Changing a nanobody against a CDC48 N-terminal subdomain

The target is a CDC48 N-terminal subdomain domain-containing protein from Thermoprotei: MYVVSEKAAEEGKKRDIKALVAVIPPATQLRKREGPKVKERRIRVRLKPDIKEGELHISPSLAQELSIKEVAELSVPGKKKMRFKAVLDDKVPVNEVWVSEEVMKERGVADNTLATVRGA

The starting nanobody, numbered sequentially like the target, is: EVQLVESGGGLVQPGGSLRLSCAASGGTFSLREAGWFRQAPGKEREFVAAINSYFDETAYADSVKGRFTISADNSKNTAYLQMNSLKPEDTAVYYCAKLLFGEVSDWGQGTLVTVSS

Structure prediction before any mutation:
Amino acid sequence: MYVVSEKAAEEGKKRDIKALVAVIPPATQLRKREGPKVKERRIRVRLKPDIKEGELHISPSLAQELSIKEVAELSVPGKKKMRFKAVLDDKVPVNEVWVSEEVMKERGVADNTLATVRGA
Amino acid sequence: EVQLVESGGGLVQPGGSLRLSCAASGGTFSLREAGWFRQAPGKEREFVAAINSYFDETAYADSVKGRFTISADNSKNTAYLQMNSLKPEDTAVYYCAKLLFGEVSDWGQGTLVTVSS
Repeated sequence: MYVVSEKAAEEGKKRDIKALVAVIPPATQLRKREGPKVKERRIRVRLKPDIKEGELHISPSLAQELSIKEVAELSVPGKKKMRFKAVLDDKVPVNEVWVSEEVMKERGVADNTLATVRGA
Repeated sequence: EVQLVESGGGLVQPGGSLRLSCAASGGTFSLREAGWFRQAPGKEREFVAAINSYFDETAYADSVKGRFTISADNSKNTAYLQMNSLKPEDTAVYYCAKLLFGEVSDWGQGTLVTVSS
């Protein structure tokens, strides 16, 4: 299930997108997408400089409401879904999730962007 | 700015083993999600292996499953590729890559592995 792509990252003024890699097997593309039992919520994404890449901080109450235990998926309009390790954090307002500023700016996600969060 | 430095390449006989290392310098990001790719002469770069230590997940190209093992030492911010039972068709320049959400964010310079009698 871990999908990897060879898309080159954007750095300063250099970008190289020529290298392509074989995509994860399409058994993958044959998504036996599970039914729509996963709860989701529209929330504001806040960018914080002290959040580790790969982590998404979420209030315990929202995590409980959405049945998020270990993994959260974030869907930002126009971007590929992003999978994070969920971290329960009492400082996070219930209508927000907090993520790494550096990583999200690289991905073109602005602070306070409206997105959808769900458990995975 | 991130720099990825591969080491451990070289000449090895068929059936032999080699361990590649990839260290991140510059200190500002993690190799908890990292991958290895390779490019043989005249061919396109192809995926070899990837690891995501946040979720204890790995992925391998079919051509290397059972022979190659990717791992990471997060305390040293280093990723490794253990290559066993090497074949001449494994000859290539091997590239380390830092991954973010399954996509390459940074490339190393490459290290040559030659499998030949």

All structures and binding changes here are computed predictions, not lab measurements.

Problem: The starting design, our first parent, has no reliably modelled position on the target, so its contacts are unknown. How does it fare with F to L at position 55 in CDR2 and V to D at position 104 in CDR3?

Solution: The variant is predicted to bind more weakly and is dropped. It cannot be placed reliably either, so no contacts explain the loss.

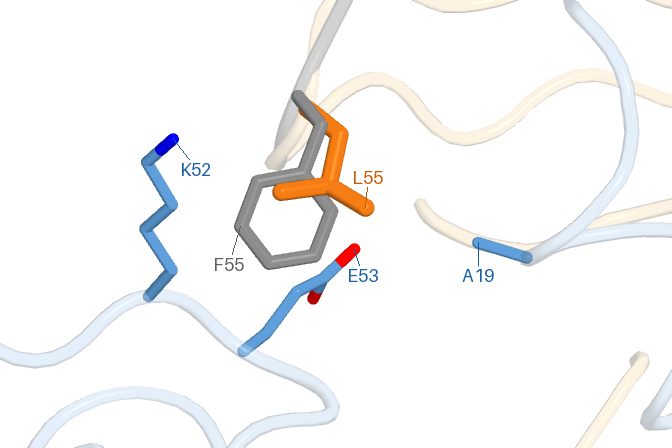
F to L at position 55 near target A19, K52 and E53, with the old binder overlaid on the new pose, the old side chain gray, the new one orange and target residues blue. Throughout, dashed lines are the polar contacts of just the one model drawn; the description keeps to bonds found in a majority of the models.

Problem: We need a binder at least as good as the parent, whose contacts remain unknown. Does R to K at position 32 in CDR1, with S to A at position 105 in CDR3, clear that bar?

Solution: Yes, it is predicted to surpass the parent, and becomes the new one. A binding position now emerges. K32 makes no consistent contact and A105 only grazes target E106, which does little to explain the gain.

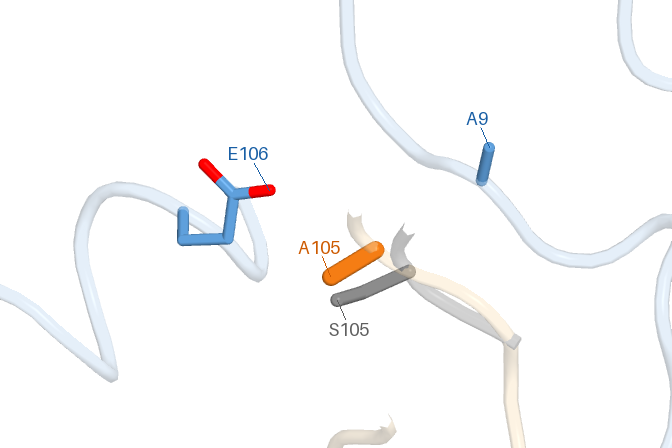
S to A at position 105, with target A9 and E106.

Problem: Binder F29 in CDR1 has no lasting contact with the target. Is F to Y at position 29 tolerated?

Solution: No, predicted affinity is lost and the parent stays. Adding just a hydroxyl leaves the binder's placement uncertain, for no reason the contacts reveal.

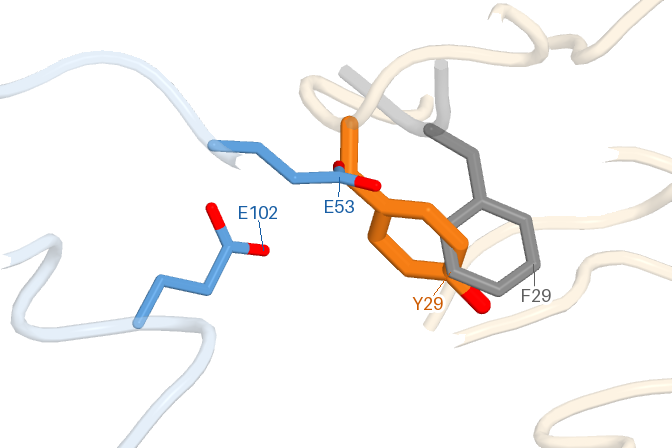
F to Y at position 29, with target E53 and E102.

Problem: In CDR3, G102 forms a backbone-to-backbone hydrogen bond with target S5, and E103 a salt bridge with target R107. How do G to L at position 102 and E to I at position 103 together affect binding?

Solution: Predicted binding is far weaker, with no dependable placement, so we keep the parent. Leucine may crowd the backbone pairing, and isoleucine cannot form a salt bridge. Either could be responsible.

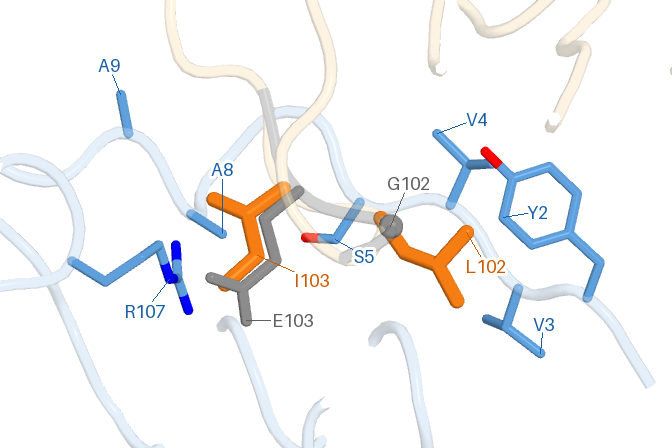
G to L at position 102 and E to I at position 103, overlaid on the parent's pose, with target V4, S5 and R107.

Problem: Binder S30 in CDR1 brushes target E53, while D106 in CDR3 sits near the like charge of target E106. Does S to Y at position 30, with D to Y at position 106, at least match the parent?

Solution: Yes, it surpasses it by a wide predicted margin and becomes the parent. Y30 lies against target E53 and hydrogen bonds to it through its own backbone, while Y106 rests on target E106. Binder T28 gains a backbone hydrogen bond to target E102 and F29 meets target E102 and V103, though V104 loses its backbone bond to target A9. Replacing charge repulsion with an aromatic surface plausibly helps, but the changes are not tested separately.

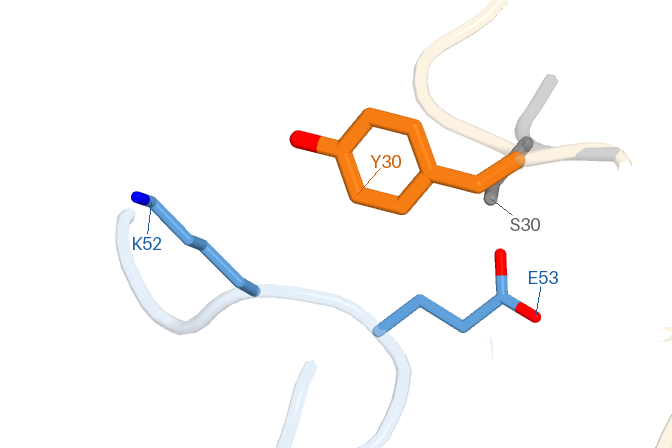
S to Y at position 30, with target K52 and E53.

Problem: In CDR2, N52 touches target Y2, and F55 lies across target V71, R83, F84 and K85, all in strands. Is N to S at position 52 tolerated alongside F to V at position 55?

Solution: No, predicted affinity falls sharply, and the parent stays. The variant finds no clear position. Both side chains shrink, and valine probably cannot cover the surface that the ring does.

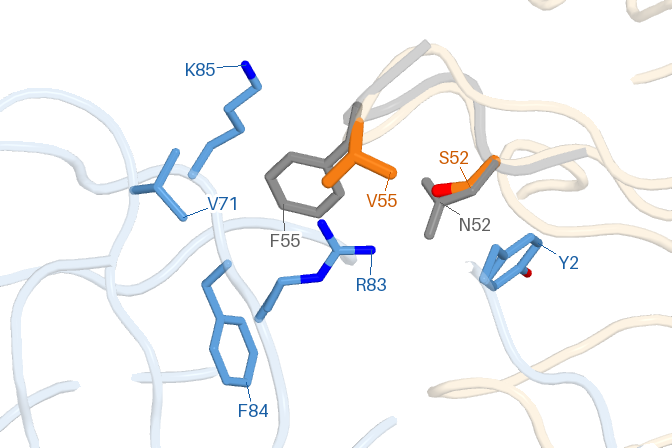
N to S at position 52 and F to V at position 55, overlaid on the parent's pose, with target Y2, V71 and F84.

Problem: Binder F29 now touches target E102, V103 and E106 on a helix, and Y30 lies against target E53. How does F to Y at position 29, with Y to S at position 30, compare with the parent?

Solution: It is predicted to bind about equally, so the parent stays. Y29 touches target E102 and V103 and hydrogen bonds to the E102 backbone. S30 keeps the backbone bond to target E53, while binder F37 loses target E6. The ring at 30 may be dispensable, unless Y29 compensates.

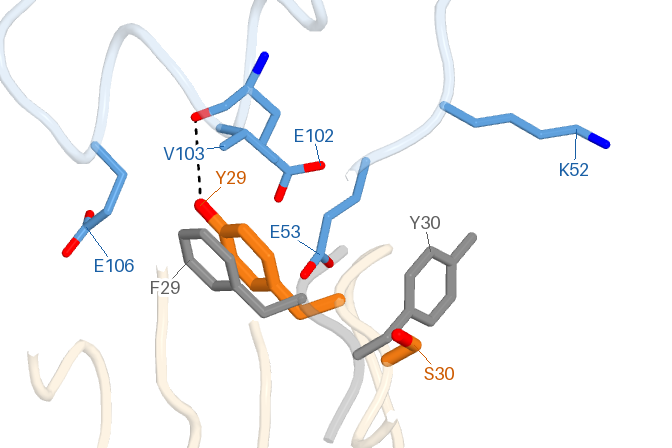
F to Y at position 29 and Y to S at position 30, with target E53, E102 and V103.

Problem: Binder F55 covers the target's strand patch, and E103 pairs with target R107. Does F to Y at position 55, with E to D at position 103, meet the parent's standard?

Solution: No, it is predicted to fall far short, has no trustworthy placement and is dropped. Both changes look mild, but the hydroxyl may not fit the patch, or the shorter acid may not reach target R107.

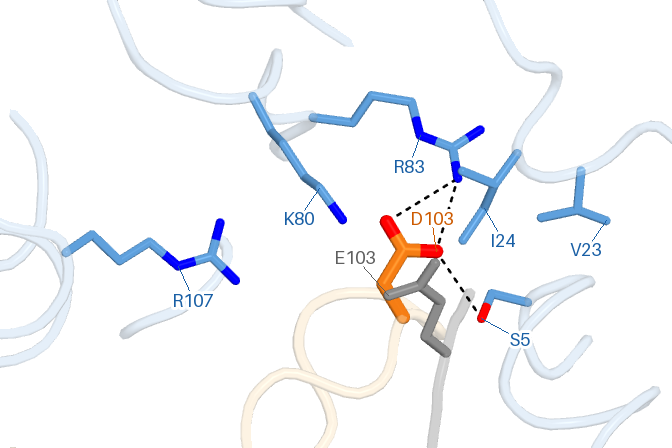
E to D at position 103, with target S5, K80 and R107.

Problem: Binder G102 pairs backbones with target S5. Is G to R at position 102 tolerated?

Solution: No, much predicted affinity is lost, along with any settled position, and the parent stays. This lone change suggests that the site needs glycine's small size or its unusual backbone freedom.

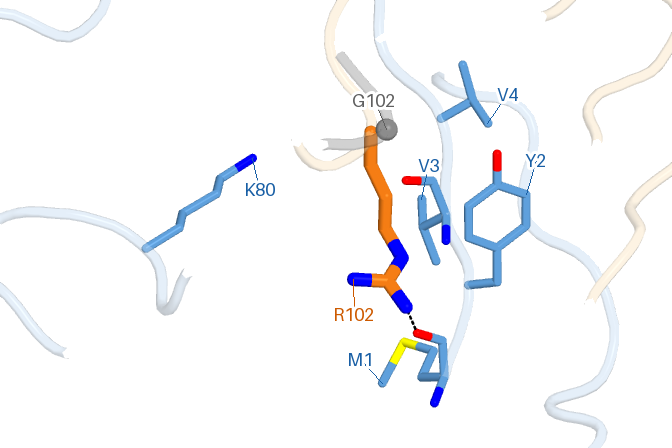
G to R at position 102, with target Y2, V3, V4 and K80.

Problem: Binder A50 in CDR2 touches target V4. How does A to M at position 50 affect binding?

Solution: Predicted binding is about the same, and the parent stays. The binder shifts, with M50 reaching target V21, while binder E33 loses target Y2 and F37 loses target E6. The longer side chain seems to trade some contacts for another.

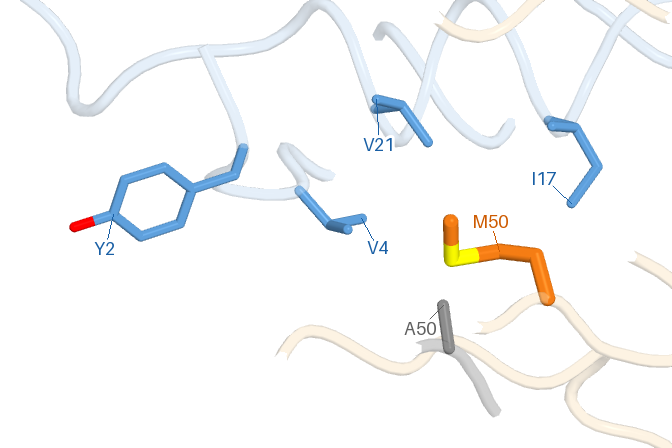
A to M at position 50, with target Y2, V4 and V21.

Problem: Binder F55 covers the strand patch, and F101 in CDR3 nestles among target M82, F84, V103, M104 and R107. Does F to I at position 55, with F to A at position 101, match the parent?

Solution: No, it is predicted to fall well short and is dropped. The binder shifts, and I55 loses target R83. A101 keeps target M82 and F84 but touches the helix only through a backbone hydrogen bond to R107. Binder T28 and F29 also lose helix contacts. New contacts from binder Y54 to target E53 and binder E103 to target R107 apparently cannot replace the buried rings.

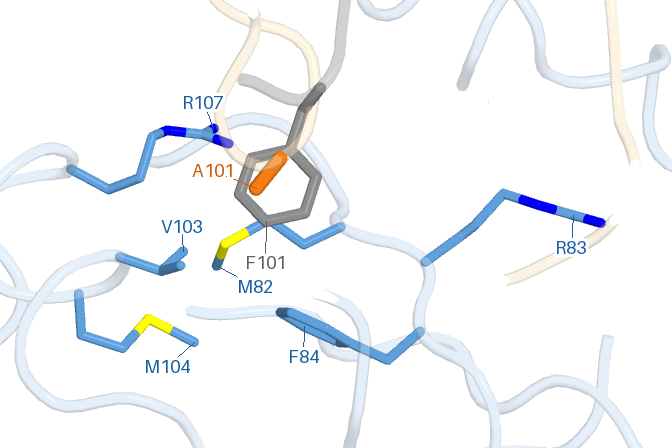
F to A at position 101, with target M82, F84, V103 and R107.

Problem: Binder I51 in CDR2 only skims target Y2. Is I to V at position 51 tolerated?

Solution: Yes, with predicted affinity essentially unchanged, and the parent stays. V51 skims the same residue, so the missing carbon probably contributes little.

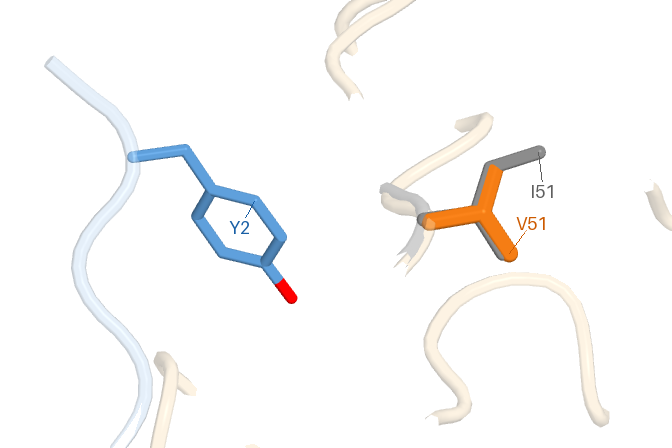
I to V at position 51, with target Y2.

Problem: Binder Y54 in CDR2 rests on target E53 and G54, hydrogen bonds to the E53 backbone, and uses its own backbone to bond to target K85. How does Y to W at position 54 compare?

Solution: It is predicted to bind much like the parent, which stays. W54 keeps the resting contacts without those bonds, while binder Y30 stops leaning on target E53 and F101 loses target M104. Perhaps the larger ring offsets these losses.

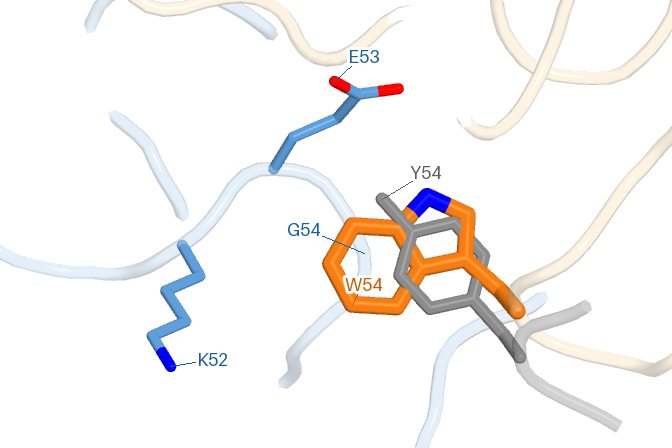
Y to W at position 54, with target K52, E53 and G54.

Problem: Binder T28 in CDR1 touches target E102 and hydrogen bonds to it through backbone and side chain. L100 in CDR3 contacts target E53, V103, E106 and R107. Does T to I at position 28, with L to T at position 100, hold the parent's level?

Solution: No, predicted binding is far weaker, the placement becomes uncertain, and the parent stays. Isoleucine lacks the bonding hydroxyl, and threonine offers less hydrophobic surface than leucine. Either loss could matter.

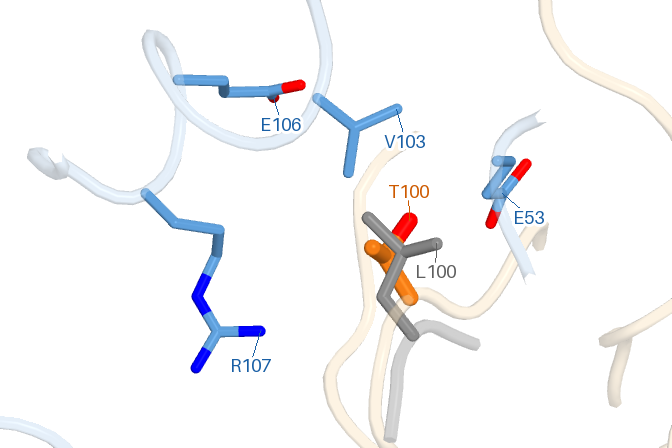
L to T at position 100, with target E53, V103, E106 and R107.

Problem: Binder T28 both touches and hydrogen bonds to target E102. Is T to N at position 28 tolerated?

Solution: Yes, predicted affinity is about level, and the parent stays. N28 preserves the hydrogen bonds without the close packing, suggesting that polar bonding is this position's main job.

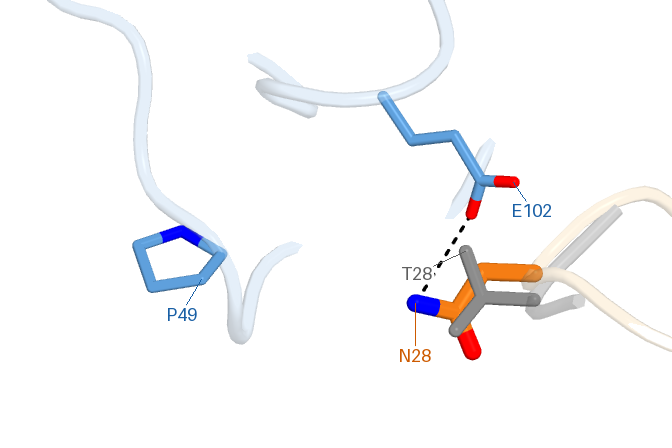
T to N at position 28, with target P49 and E102.

Problem: Binder F101 sits between target M82 and F84 and the helix carrying target V103, M104 and R107. How does F to L at position 101 affect binding?

Solution: The variant is predicted to bind far more weakly, cannot be placed with confidence, and is dropped. Leucine is hydrophobic too, so the site probably needs the ring's size and flat shape.

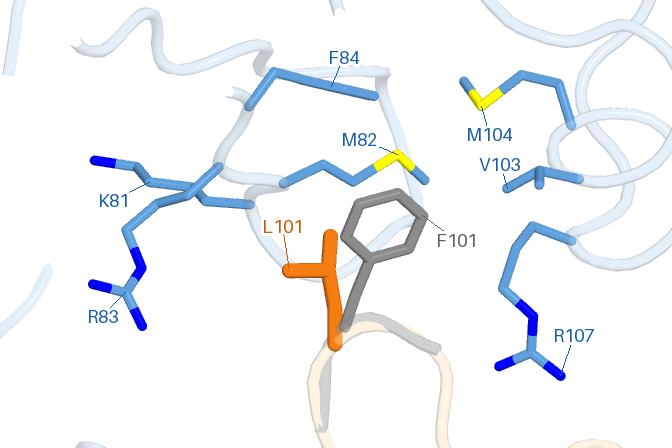
F to L at position 101, overlaid on the parent's pose, with target M82, F84, V103 and R107.

Problem: Binder G102 bonds to the backbone of target S5, and E103 pairs with target R107. Does G to M at position 102, with E to L at position 103, at least equal the parent?

Solution: No, it is predicted to fall far short, with no stable placement, so the parent stays. Methionine may crowd the site as leucine and arginine seem to, which leaves the cost of removing the acid unknown.

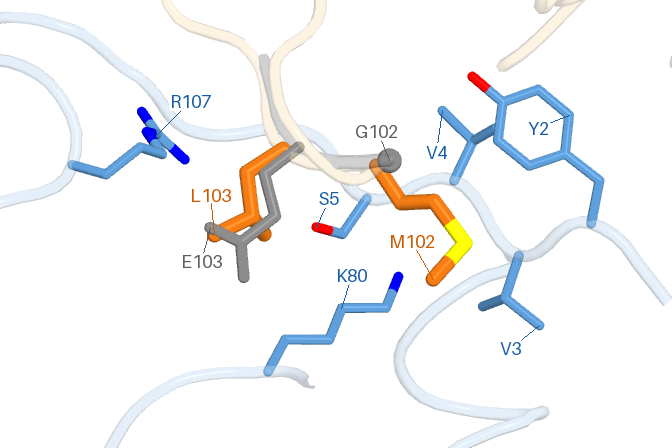
G to M at position 102 and E to L at position 103, overlaid on the parent's pose, with target V4, S5 and R107.

Problem: Binder F29 lies along target E102, V103 and E106. Is F to L at position 29 tolerated?

Solution: Yes, predicted affinity even improves, making this the new parent. L29 touches target E53 and E102. Binder A105 settles against target E106, while F101 loses target M104. The smaller side chain may sit more comfortably between the target's loop and helix, though the contacts alone do not establish this.

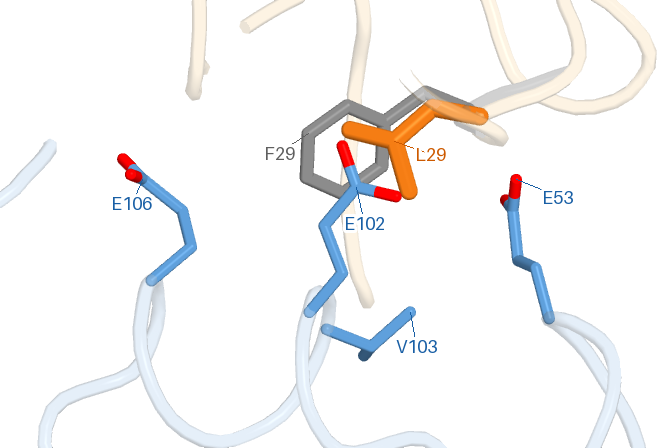
F to L at position 29, with target E53, E102, V103 and E106.

Problem: Binder Y30 leans on target E53 and bonds to it through its own backbone. How does Y to L at position 30 compare?

Solution: Predicted binding is about the same, and the parent stays. L30 keeps only the backbone bond. Binder Y54 gains a hydrogen bond to target E53, while L100 loses contact with it. As with serine, the backbone seems to matter most, hinting that Y106 drives the earlier paired gain.

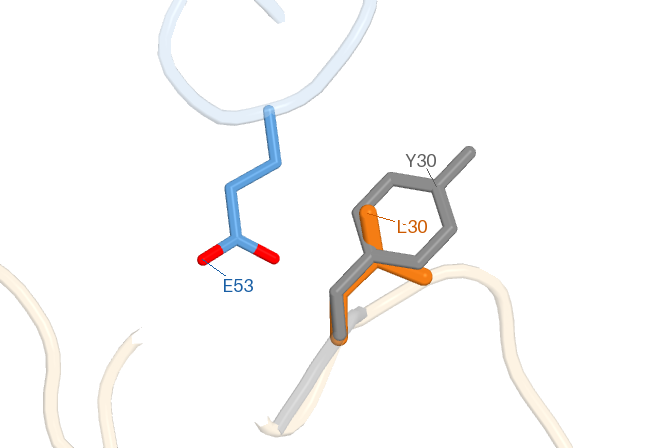
Y to L at position 30, with target E53 and the old binder overlaid on the new pose.

The best design carries F to L at position 29, S to Y at 30, R to K at 32, S to A at 105 and D to Y at 106. It has a confidently modelled interface and is predicted to bind far better than the start.

Its sequence is: EVQLVESGGGLVQPGGSLRLSCAASGGTLYLKEAGWFRQAPGKEREFVAAINSYFDETAYADSVKGRFTISADNSKNTAYLQMNSLKPEDTAVYYCAKLLFGEVAYWGQGTLVTVSS

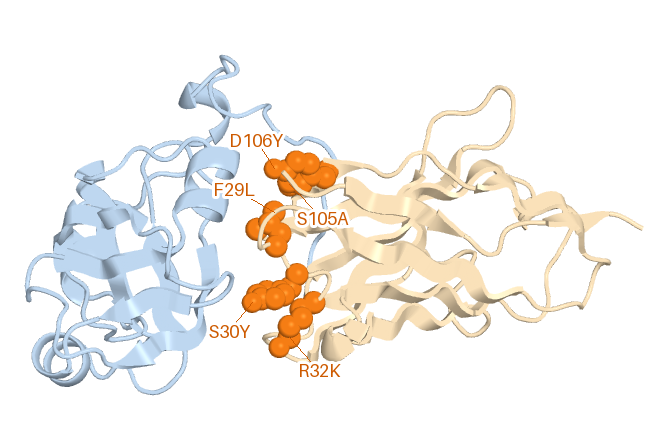
The final complex, with the target pale blue, the binder pale orange and changed side chains as orange spheres.

For this target, the predictions favor a hydrophobic center: binder F101 among target M82, F84, V103 and R107, with L100 against the helix and F55 across the strands. They also favor glycine at 102, which joins binder V104 in pairing backbones with target S5. Single changes support F101 and G102, while F55 and L100 are changed only in pairs.

Around this center, the predictions favor a hydrogen bonding side chain at binder position 28, leucine at 29, and an uncharged residue such as tyrosine at 106. The modelled salt bridges from binder R45, E57, K98 and E103 to target E6, R83, E53 and R107, respectively, look worth keeping, though none is tested alone. Binder positions 30, 50, 51 and 54 accept the substitutes tried. The things to avoid appear to be bulk at 102, smaller side chains at 55, 100 and 101, and an acid facing target E106.